The target is a T/G mismatch-specific endonuclease from Pseudomonadota, and the starting design is a helical minibinder of 76 residues that lies against it mainly through helices 3 and 4. Structures and outcomes alike are computed, so every verdict on binding is a prediction drawn from a modeled interface.

Target sequence: MAAIRSRDTKPELIIRKGLHAQGFRFRLQGRDLPGRPDLVFPKYHALLWVHGCFWHGHSCPLFHWPKSREDFWRAKIGRNQERDAATWAAARAAGWRCGVIWECALKGRGRLSPGHDIDSLACWLSSDAVEFCIEGQWIDNAAYPPA

Starting design: DIFEEDLSLLMRLFEKAKKSNNIEEDLDKLIKVLAKMSDEVIESFLDKIEDLFPEIDYNFRHELEERIREYFAEEN

Structure prediction before any mutation:
Amino acid sequence: MAAIRSRDTKPELIIRKGLHAQGFRFRLQGRDLPGRPDLVFPKYHALLWVHGCFWHGHSCPLFHWPKSREDFWRAKIGRNQERDAATWAAARAAGWRCGVIWECALKGRGRLSPGHDIDSLACWLSSDAVEFCIEGQWIDNAAYPPA
Amino acid sequence: DIFEEDLSLLMRLFEKAKKSNNIEEDLDKLIKVLAKMSDEVIESFLDKIEDLFPEIDYNFRHELEERIREYFAEEN
């Protein structure tokens, strides 16, 4: 049996397979919508983004500012965060329910149990809540700020 | 002109990795080459591929972002 590597467990595949198993219908990559969401759920009038913690500057233990090219990355990540905020605001103003799943909920030491991410997402989709955010859970044994 | 050649090289490596039977190896090669480029070239490359992300397999996009993180964020 080949060893399972972290690169073989893909966040989008986990989400797609889990949602499909529960009977949810969705469209991938809403190119024609505000912020080009990763998943679109027309029946639930909901949009979902799957954010890489580094690429989007998440306040979690998976994120560290690089020591090389630090000024470049601070500017790039900063622009990404500004775009994320504008995208969220535009989608909400257009009447969409908006959700985000952070990478740290799916991978790494703080990842949630198998299926918990999908169950939480399914619960949100079936609810009246307009916003959704799920992220990894961390033991507070290092000076990391809580989310 | 060197700017254009460097960007063209990165784009060719990117396209090769998208079609690869060994994505891990080809992405590692791309990232190592990317890391040697100027900030200006890196920025232009990232902007260019981000415009393509809606048309690119989501898992490939996520794998690329992960490898950029591994190389740059973890001091490699």

On binder helix 3, Leu46 rests against the target's Trp55, Phe72, Trp73 and Lys76, while Asp39, Glu43, Glu50 and Glu55 form salt bridges with basic target residues. On helix 4, Tyr58 meets the target's Glu12, Asp38 and Val50. Further along, binder Glu65, Ile68, Arg69 and Phe72 face an aromatic patch formed by the target's Phe54, Trp55 and Trp73. Each round alters the best design so far, called the incumbent.

## Round 1: position 76

The change p.Asn76Gln is predicted to be neutral. It lengthens the amide side chain at the binder's C-terminus, where neither residue makes a lasting contact with the target. The starting design remains the incumbent.

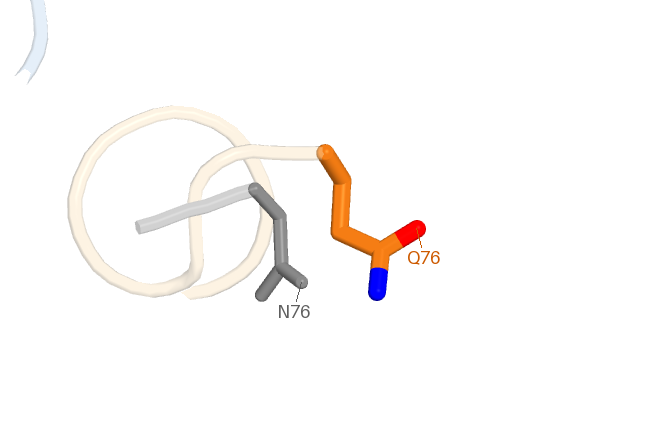
Close-up of p.Asn76Gln with no target residue near enough to draw, using gray for the old side chain, orange for the new and, wherever they appear, blue for target residues. In every panel, a dashed line is a polar contact in that particular model; the text goes by what most predictions agree on, which may be fewer bonds.

## Round 2: position 65

With p.Glu65Val, predicted affinity increases greatly. Both side chains lie against target Trp55 from helix 4, but valine offers the indole ring a compact nonpolar surface and probably avoids the cost of partly burying a carboxylate.

The pose also shifts, so the gain may not be purely local. Binder Phe53 reaches Trp55, and binder Asp47 and Arg61 form salt bridges with target Lys76 and Glu12, respectively. Binder Ile56, Tyr58 and Ile68 lose their respective contacts with target Gln29, Asp38 and Trp55. Val65 is carried forward.

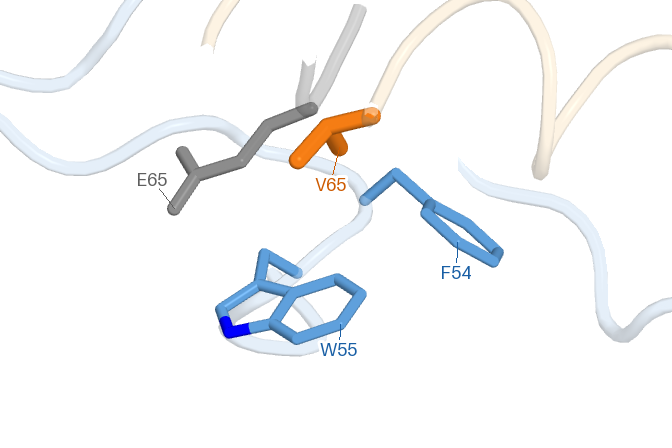
Close-up of p.Glu65Val with target Phe54 and Trp55.

## Round 3: position 62

The variant carrying p.His62Tyr ranks lower than the incumbent. On helix 4, histidine sits against target Lys10, whereas tyrosine leans on Pro11 and hydrogen-bonds to Glu103. Those contacts look reasonable and do not themselves explain the decline, although the salt bridge from binder Asp47 to target Lys76 is lost. His62 stays.

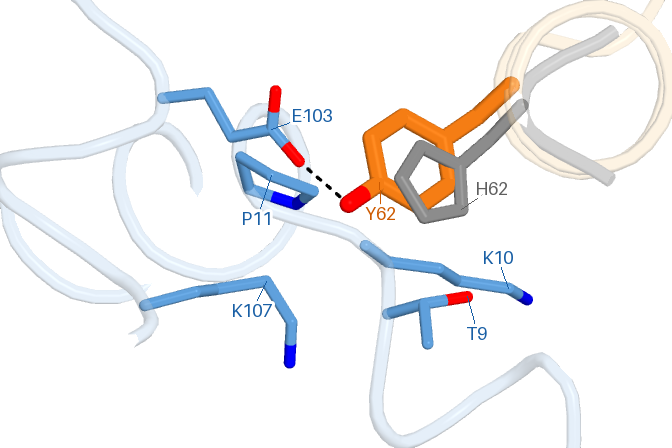
Close-up of p.His62Tyr with target Lys10, Pro11, Glu103 and nearby residues.

## Round 4: positions 46 and 74

Together, p.Leu46Arg and p.Glu74Gln are predicted to be strongly deleterious. The variant cannot be placed reliably on the target, so its contacts are unknown. In the incumbent, Leu46 nestles among target Trp55, Phe72, Trp73 and Lys76, and Glu74 in the C-terminal loop pairs with target Lys67. Arginine seems ill suited to an aromatic site bordered by lysine, but the removal of the Glu74 charge may also contribute. Neither change is kept.

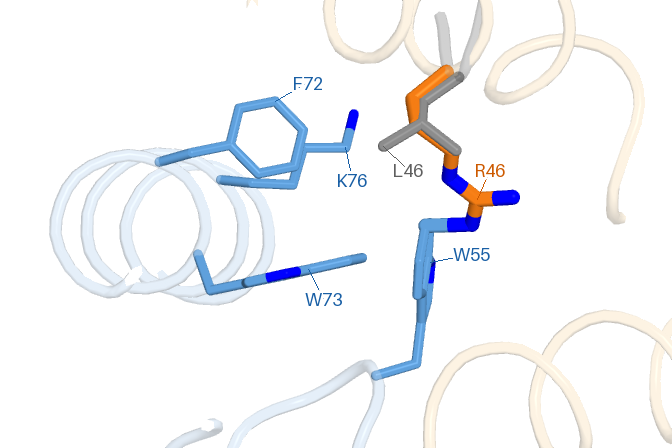
Close-up of p.Leu46Arg with target Trp55, Phe72, Trp73 and Lys76.

## Round 5: positions 43 and 53

The pair p.Glu43Asp and p.Phe53Arg, both on helix 3, is expected to help. Asp43 retains the glutamate's contact with target Phe72 and its salt bridge to Arg79, and adds a bridge to Lys76. Arg53 gives up the phenylalanine's contact with target Trp55, instead pairing with Asp38 and hydrogen-bonding to the backbone of Gly35 and Arg36. It also lies along the like-charged Arg36.

Nearby, binder Glu50 and Asp51 gain backbone hydrogen bonds with Arg36, and Pro54 meets target Arg31. Glu50 leaves Trp55, and Leu46 leaves target Phe72. The new polar network plausibly outweighs these losses, though neither change can be credited alone. Both join Val65 in the incumbent.

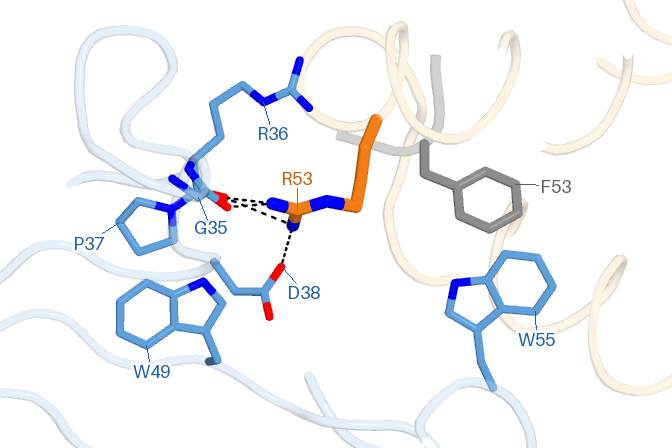
Close-up of p.Phe53Arg with target Gly35, Arg36, Asp38, Trp55 and neighboring residues.

## Round 6: position 63

Predicted affinity is essentially unchanged by p.Glu63Ser. The glutamate on helix 4 rests against target Arg7, while the shorter serine only grazes Lys10, which suggests that the Arg7 contact contributes little. The incumbent keeps Glu63.

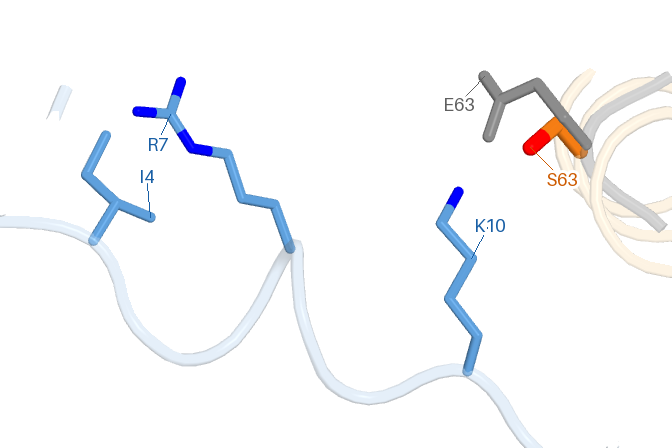
Close-up of p.Glu63Ser with target Ile4, Arg7 and Lys10.

## Round 7: positions 66 and 70

Combining p.Glu66Arg with p.Glu70Tyr on helix 4 sharply decreases predicted affinity. Glu66 sits near the like-charged target Glu103, yet arginine forms no salt bridge there and merely brushes Lys107. Tyr70 loses the glutamate's bridge to target Arg7 and finds no stable partner. Binder Glu74 and Asn76 also lose backbone hydrogen bonds with target Ser68. Removing acids beside basic target residues may be the cost, but the changes cannot be separated, and both are discarded.

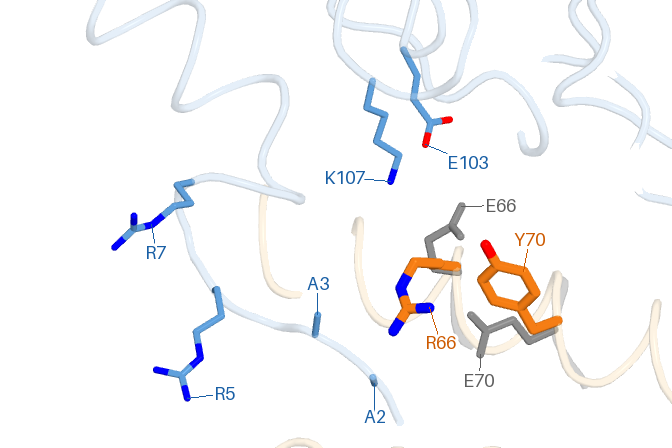
Close-up of p.Glu66Arg and p.Glu70Tyr with target Arg5, Arg7, Glu103, Lys107 and nearby residues.

## Round 8: positions 63 and 69

The changes p.Glu63Lys and p.Arg69Gln are together expected to hurt. Lys63 trades the contact with target Arg7 for a glancing one with Arg5, while Gln69 still lies against target Phe54. Binder His62 loses target Pro11, and Leu46 regains target Phe72. Since serine was tolerated at 63, suspicion falls on the loss of binder Arg69, whose long cationic side chain can suit an aromatic ring. A penalty from lysine among target arginines remains possible. The incumbent stands.

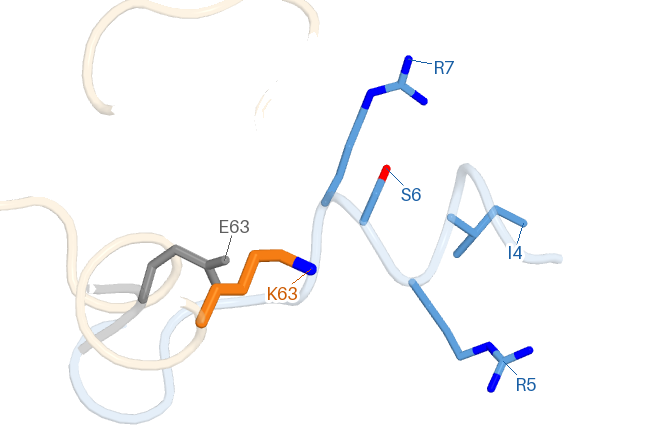
Close-up of p.Glu63Lys with target Ile4, Arg5, Ser6 and Arg7.

## Round 9: position 62

A large decrease in predicted affinity follows p.His62Lys. In the current incumbent, histidine touches target Pro11 and hydrogen-bonds to Glu103, while lysine holds no contact. Binder Tyr58 also loses its packing with target Val50, and Glu50 its backbone hydrogen bond with target Arg36. Given that tyrosine also ranked lower, the site seems to favor the compact imidazole over either a larger ring or a flexible cation. His62 is retained.

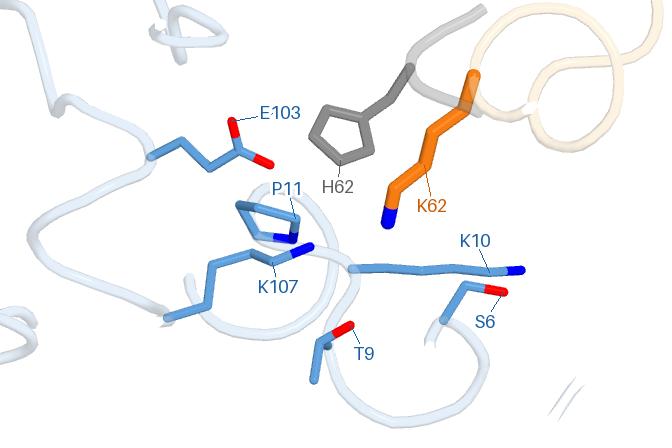
Close-up of p.His62Lys with target Lys10, Pro11, Glu103, Lys107 and nearby residues.

## Round 10: position 67

The variant with p.Arg67Lys ranks level with the incumbent. Arginine on helix 4 lies near target Arg5 and Arg7, whereas lysine has no persistent neighbor on the target. Binder Asp51 gains a salt bridge with target Arg36. The apparent relief of repulsion brings no predicted benefit, perhaps because solvent already screens these charges. Arg67 stays.

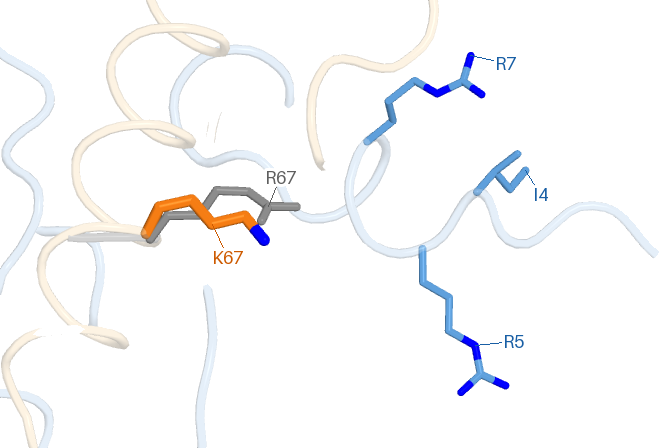
Close-up of p.Arg67Lys with target Ile4, Arg5 and Arg7.

## Round 11: positions 42 and 43

Introducing p.Ile42Tyr and p.Asp43Thr is predicted to be highly deleterious. No trustworthy binding pose emerges. In the incumbent, both helix 3 residues touch target Phe72, and Asp43 also bridges Lys76 and Arg79. Tyrosine may crowd the aromatic ring, and threonine cannot form salt bridges, but either explanation is only an inference. Both changes are dropped.

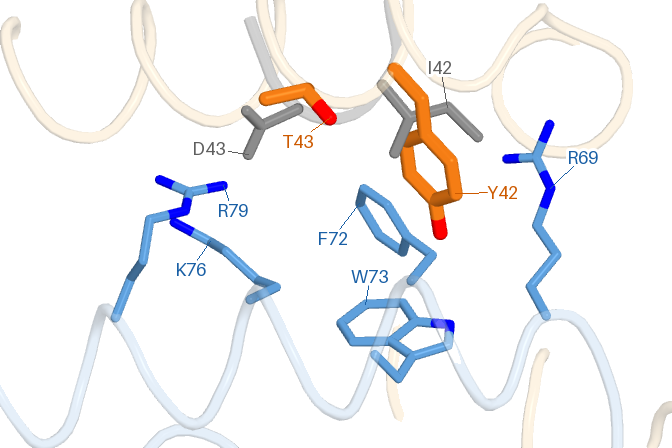
Close-up of p.Ile42Tyr and p.Asp43Thr with target Arg69, Phe72, Trp73, Lys76 and Arg79.

## Round 12: positions 69 and 72

With p.Arg69Asn and p.Phe72Tyr on helix 4, the design ranks lower. Asn69 still touches target Phe54. Tyr72 keeps the phenylalanine's packing against target Ser68, Arg69 and Trp73 and adds Pro66, but its backbone now bonds with Lys67 and no longer with Ser68. Binder Glu74 also loses its hydrogen bond with Ser68, and Arg53 its packing with target Arg36.

As in round 8, replacing binder Arg69 accompanies a decline, although the added hydroxyl at 72 could be responsible here. The incumbent is unchanged.

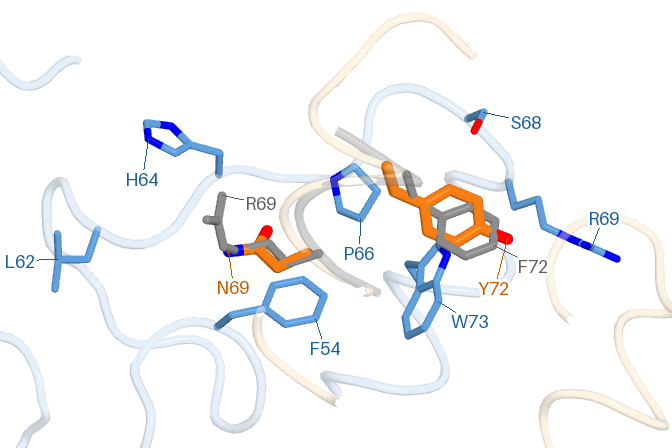
Close-up of p.Arg69Asn and p.Phe72Tyr with target Phe54, Pro66, Ser68, Arg69, Trp73 and nearby residues.

## Round 13: positions 66 and 68

The combination of p.Glu66Pro and p.Ile68Tyr is expected to hurt severely. Proline removes the acid near target Glu103 but makes no lasting contact, and Tyr68 meets target Trp73 just as isoleucine does. Binder Tyr58 loses packing with target Asp38 and Val50, and Glu50 its backbone hydrogen bond with target Arg36. Proline lacks a backbone NH and may distort helix 4, while the bulkier tyrosine could also displace it. Neither is adopted.

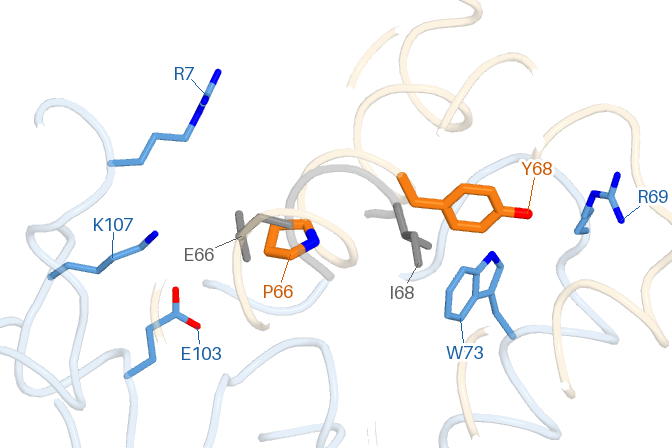
Close-up of p.Glu66Pro and p.Ile68Tyr with target Arg7, Arg69, Trp73, Glu103 and Lys107.

## Round 14: position 55

Shortening the acid at the end of helix 3 with p.Glu55Asp is predicted to be neutral. Glutamate only skims target Gln29 and Arg31, whereas aspartate forms a salt bridge with Arg31. Such a pairing, if exposed to water, may gain little over solvation. Glu55 remains.

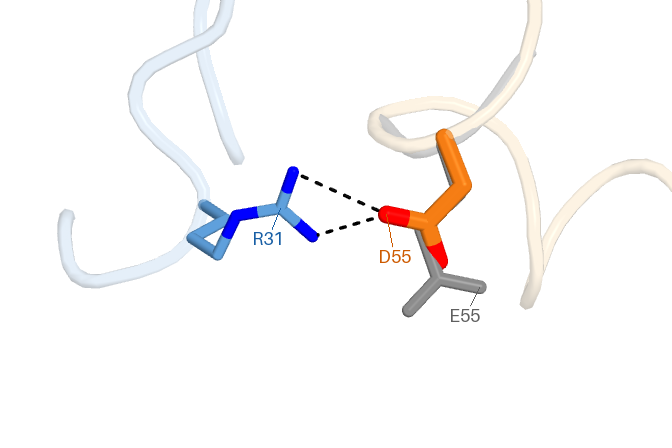
Close-up of p.Glu55Asp with target Arg31.

## Round 15: positions 39 and 43

Predicted affinity decreases steeply with p.Asp39Trp and p.Asp43Tyr on helix 3. Trp39 lies against target Arg69 and Phe72, and Tyr43 against target Phe72, Ala75 and Lys76, but the aspartates' salt bridges to Arg69, Lys76 and Arg79 are gone. Binder Ala35 and Met37 also lose their backbone hydrogen bonds to target Arg69. New contacts from binder Asp47 to target Arg83 and from Glu50 to target Trp55 do not compensate. This basic surface appears to favor carboxylates over added aromatic bulk, and both aspartates stay.

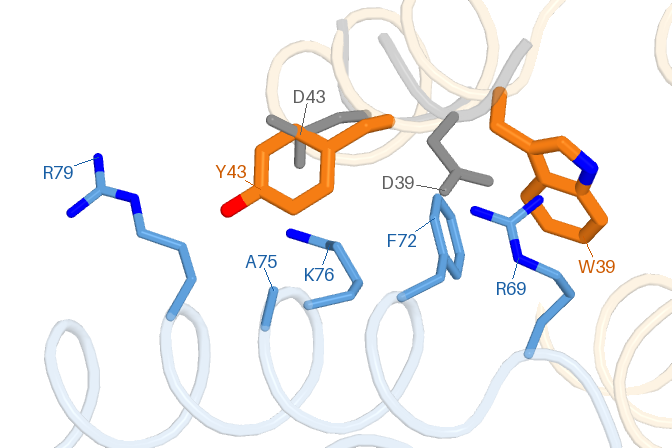
Close-up of p.Asp39Trp and p.Asp43Tyr with target Arg69, Phe72, Ala75, Lys76 and Arg79.

## Round 16: position 72

On its own, p.Phe72Leu ranks far lower than the incumbent. Binder Phe72 fits against target Ser68, Arg69 and Trp73, with main-chain hydrogen bonds to Lys67 and Ser68. Leucine makes backbone hydrogen bonds with Ser68 and Trp73 but loses the packing. Binder Ala73 now touches target Phe54 and Pro66, while Met37 loses its bond to target Arg69, and Glu50 and Arg53 lose contacts with target Arg36. A flat aromatic ring probably seats this end of helix 4 in a way leucine cannot. Phe72 is kept.

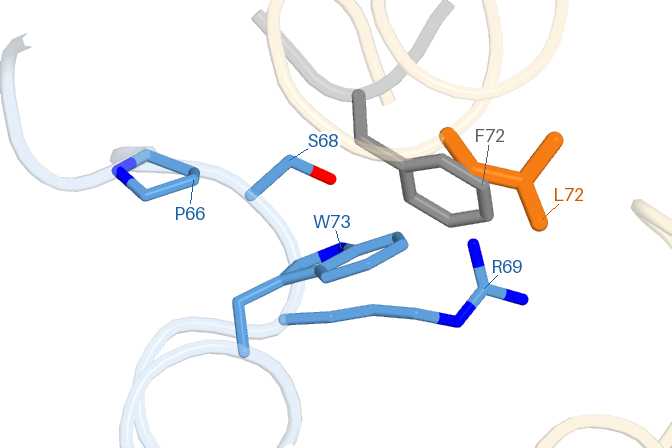
Close-up of p.Phe72Leu with target Pro66, Ser68, Arg69 and Trp73.

## Round 17: position 63

Reversing the charge with p.Glu63Arg leaves predicted affinity about where it was. Arginine gives up the glutamate's contact with target Arg7 and settles on nothing else. Binder Leu46 regains target Phe72, while Glu50 loses its backbone hydrogen bond with target Arg36. Tolerance of a positive charge here points further toward p.Arg69Gln as the problem in round 8, without proving it. The incumbent holds.

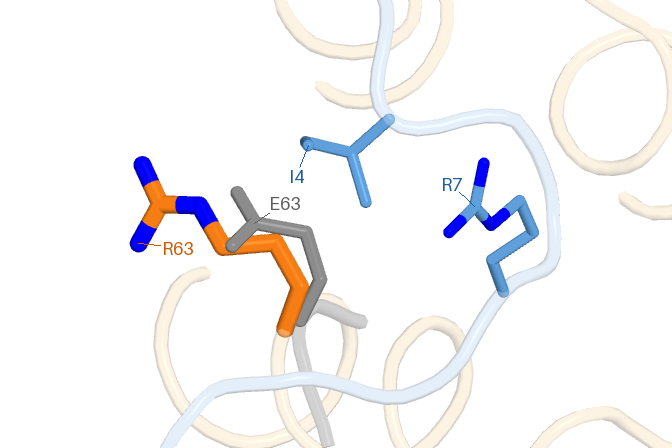
Close-up of p.Glu63Arg with target Ile4 and Arg7.

## The resulting design

The best design overall is the one from round 5, carrying p.Glu43Asp, p.Phe53Arg and p.Glu65Val. It ranks far higher than the starting design, and its interface is modeled with confidence.

Final sequence: DIFEEDLSLLMRLFEKAKKSNNIEEDLDKLIKVLAKMSDEVIDSFLDKIEDLRPEIDYNFRHELVERIREYFAEEN

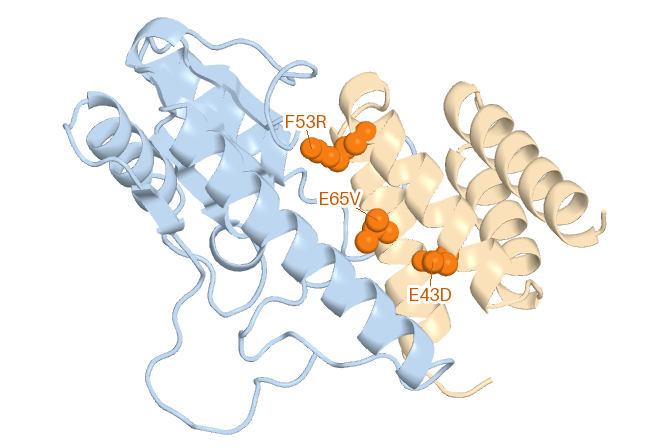
The whole final complex, with the target in pale blue, the binder in pale orange and the side chains that differ from the start as orange spheres.

## What the predictions favor

At the target's aromatic patch, the predictions favor nonpolar side chains of suitable shape. The clearest evidence comes from single changes in the binder: valine outranks glutamate at 65, beside target Phe54 and Trp55, and phenylalanine outranks leucine at 72, beside target Trp73. Paired changes also support keeping binder Ile42, Leu46, Ile68 and Arg69, with less certainty about each.

Around that patch, the predictions favor matched polar groups. Binder Asp39 and Asp43 face target Arg69, Lys76 and Arg79, binder Glu70 faces target Arg7, and binder Arg53 reaches target Asp38 and the adjacent backbone, though all were varied only in pairs. Histidine is preferred at 62, near target Pro11 and Glu103. Binder Tyr58 contacts target Glu12, Asp38 and Val50 but was never varied. Positions 55, 63, 67 and 76 tolerate the single changes tried.

The modeled results argue against charge at binder position 46, proline within helix 4, and bulky aromatics in place of acids that form salt bridges. An added salt bridge or a relieved like-charge contact is not in itself enough to raise predicted affinity.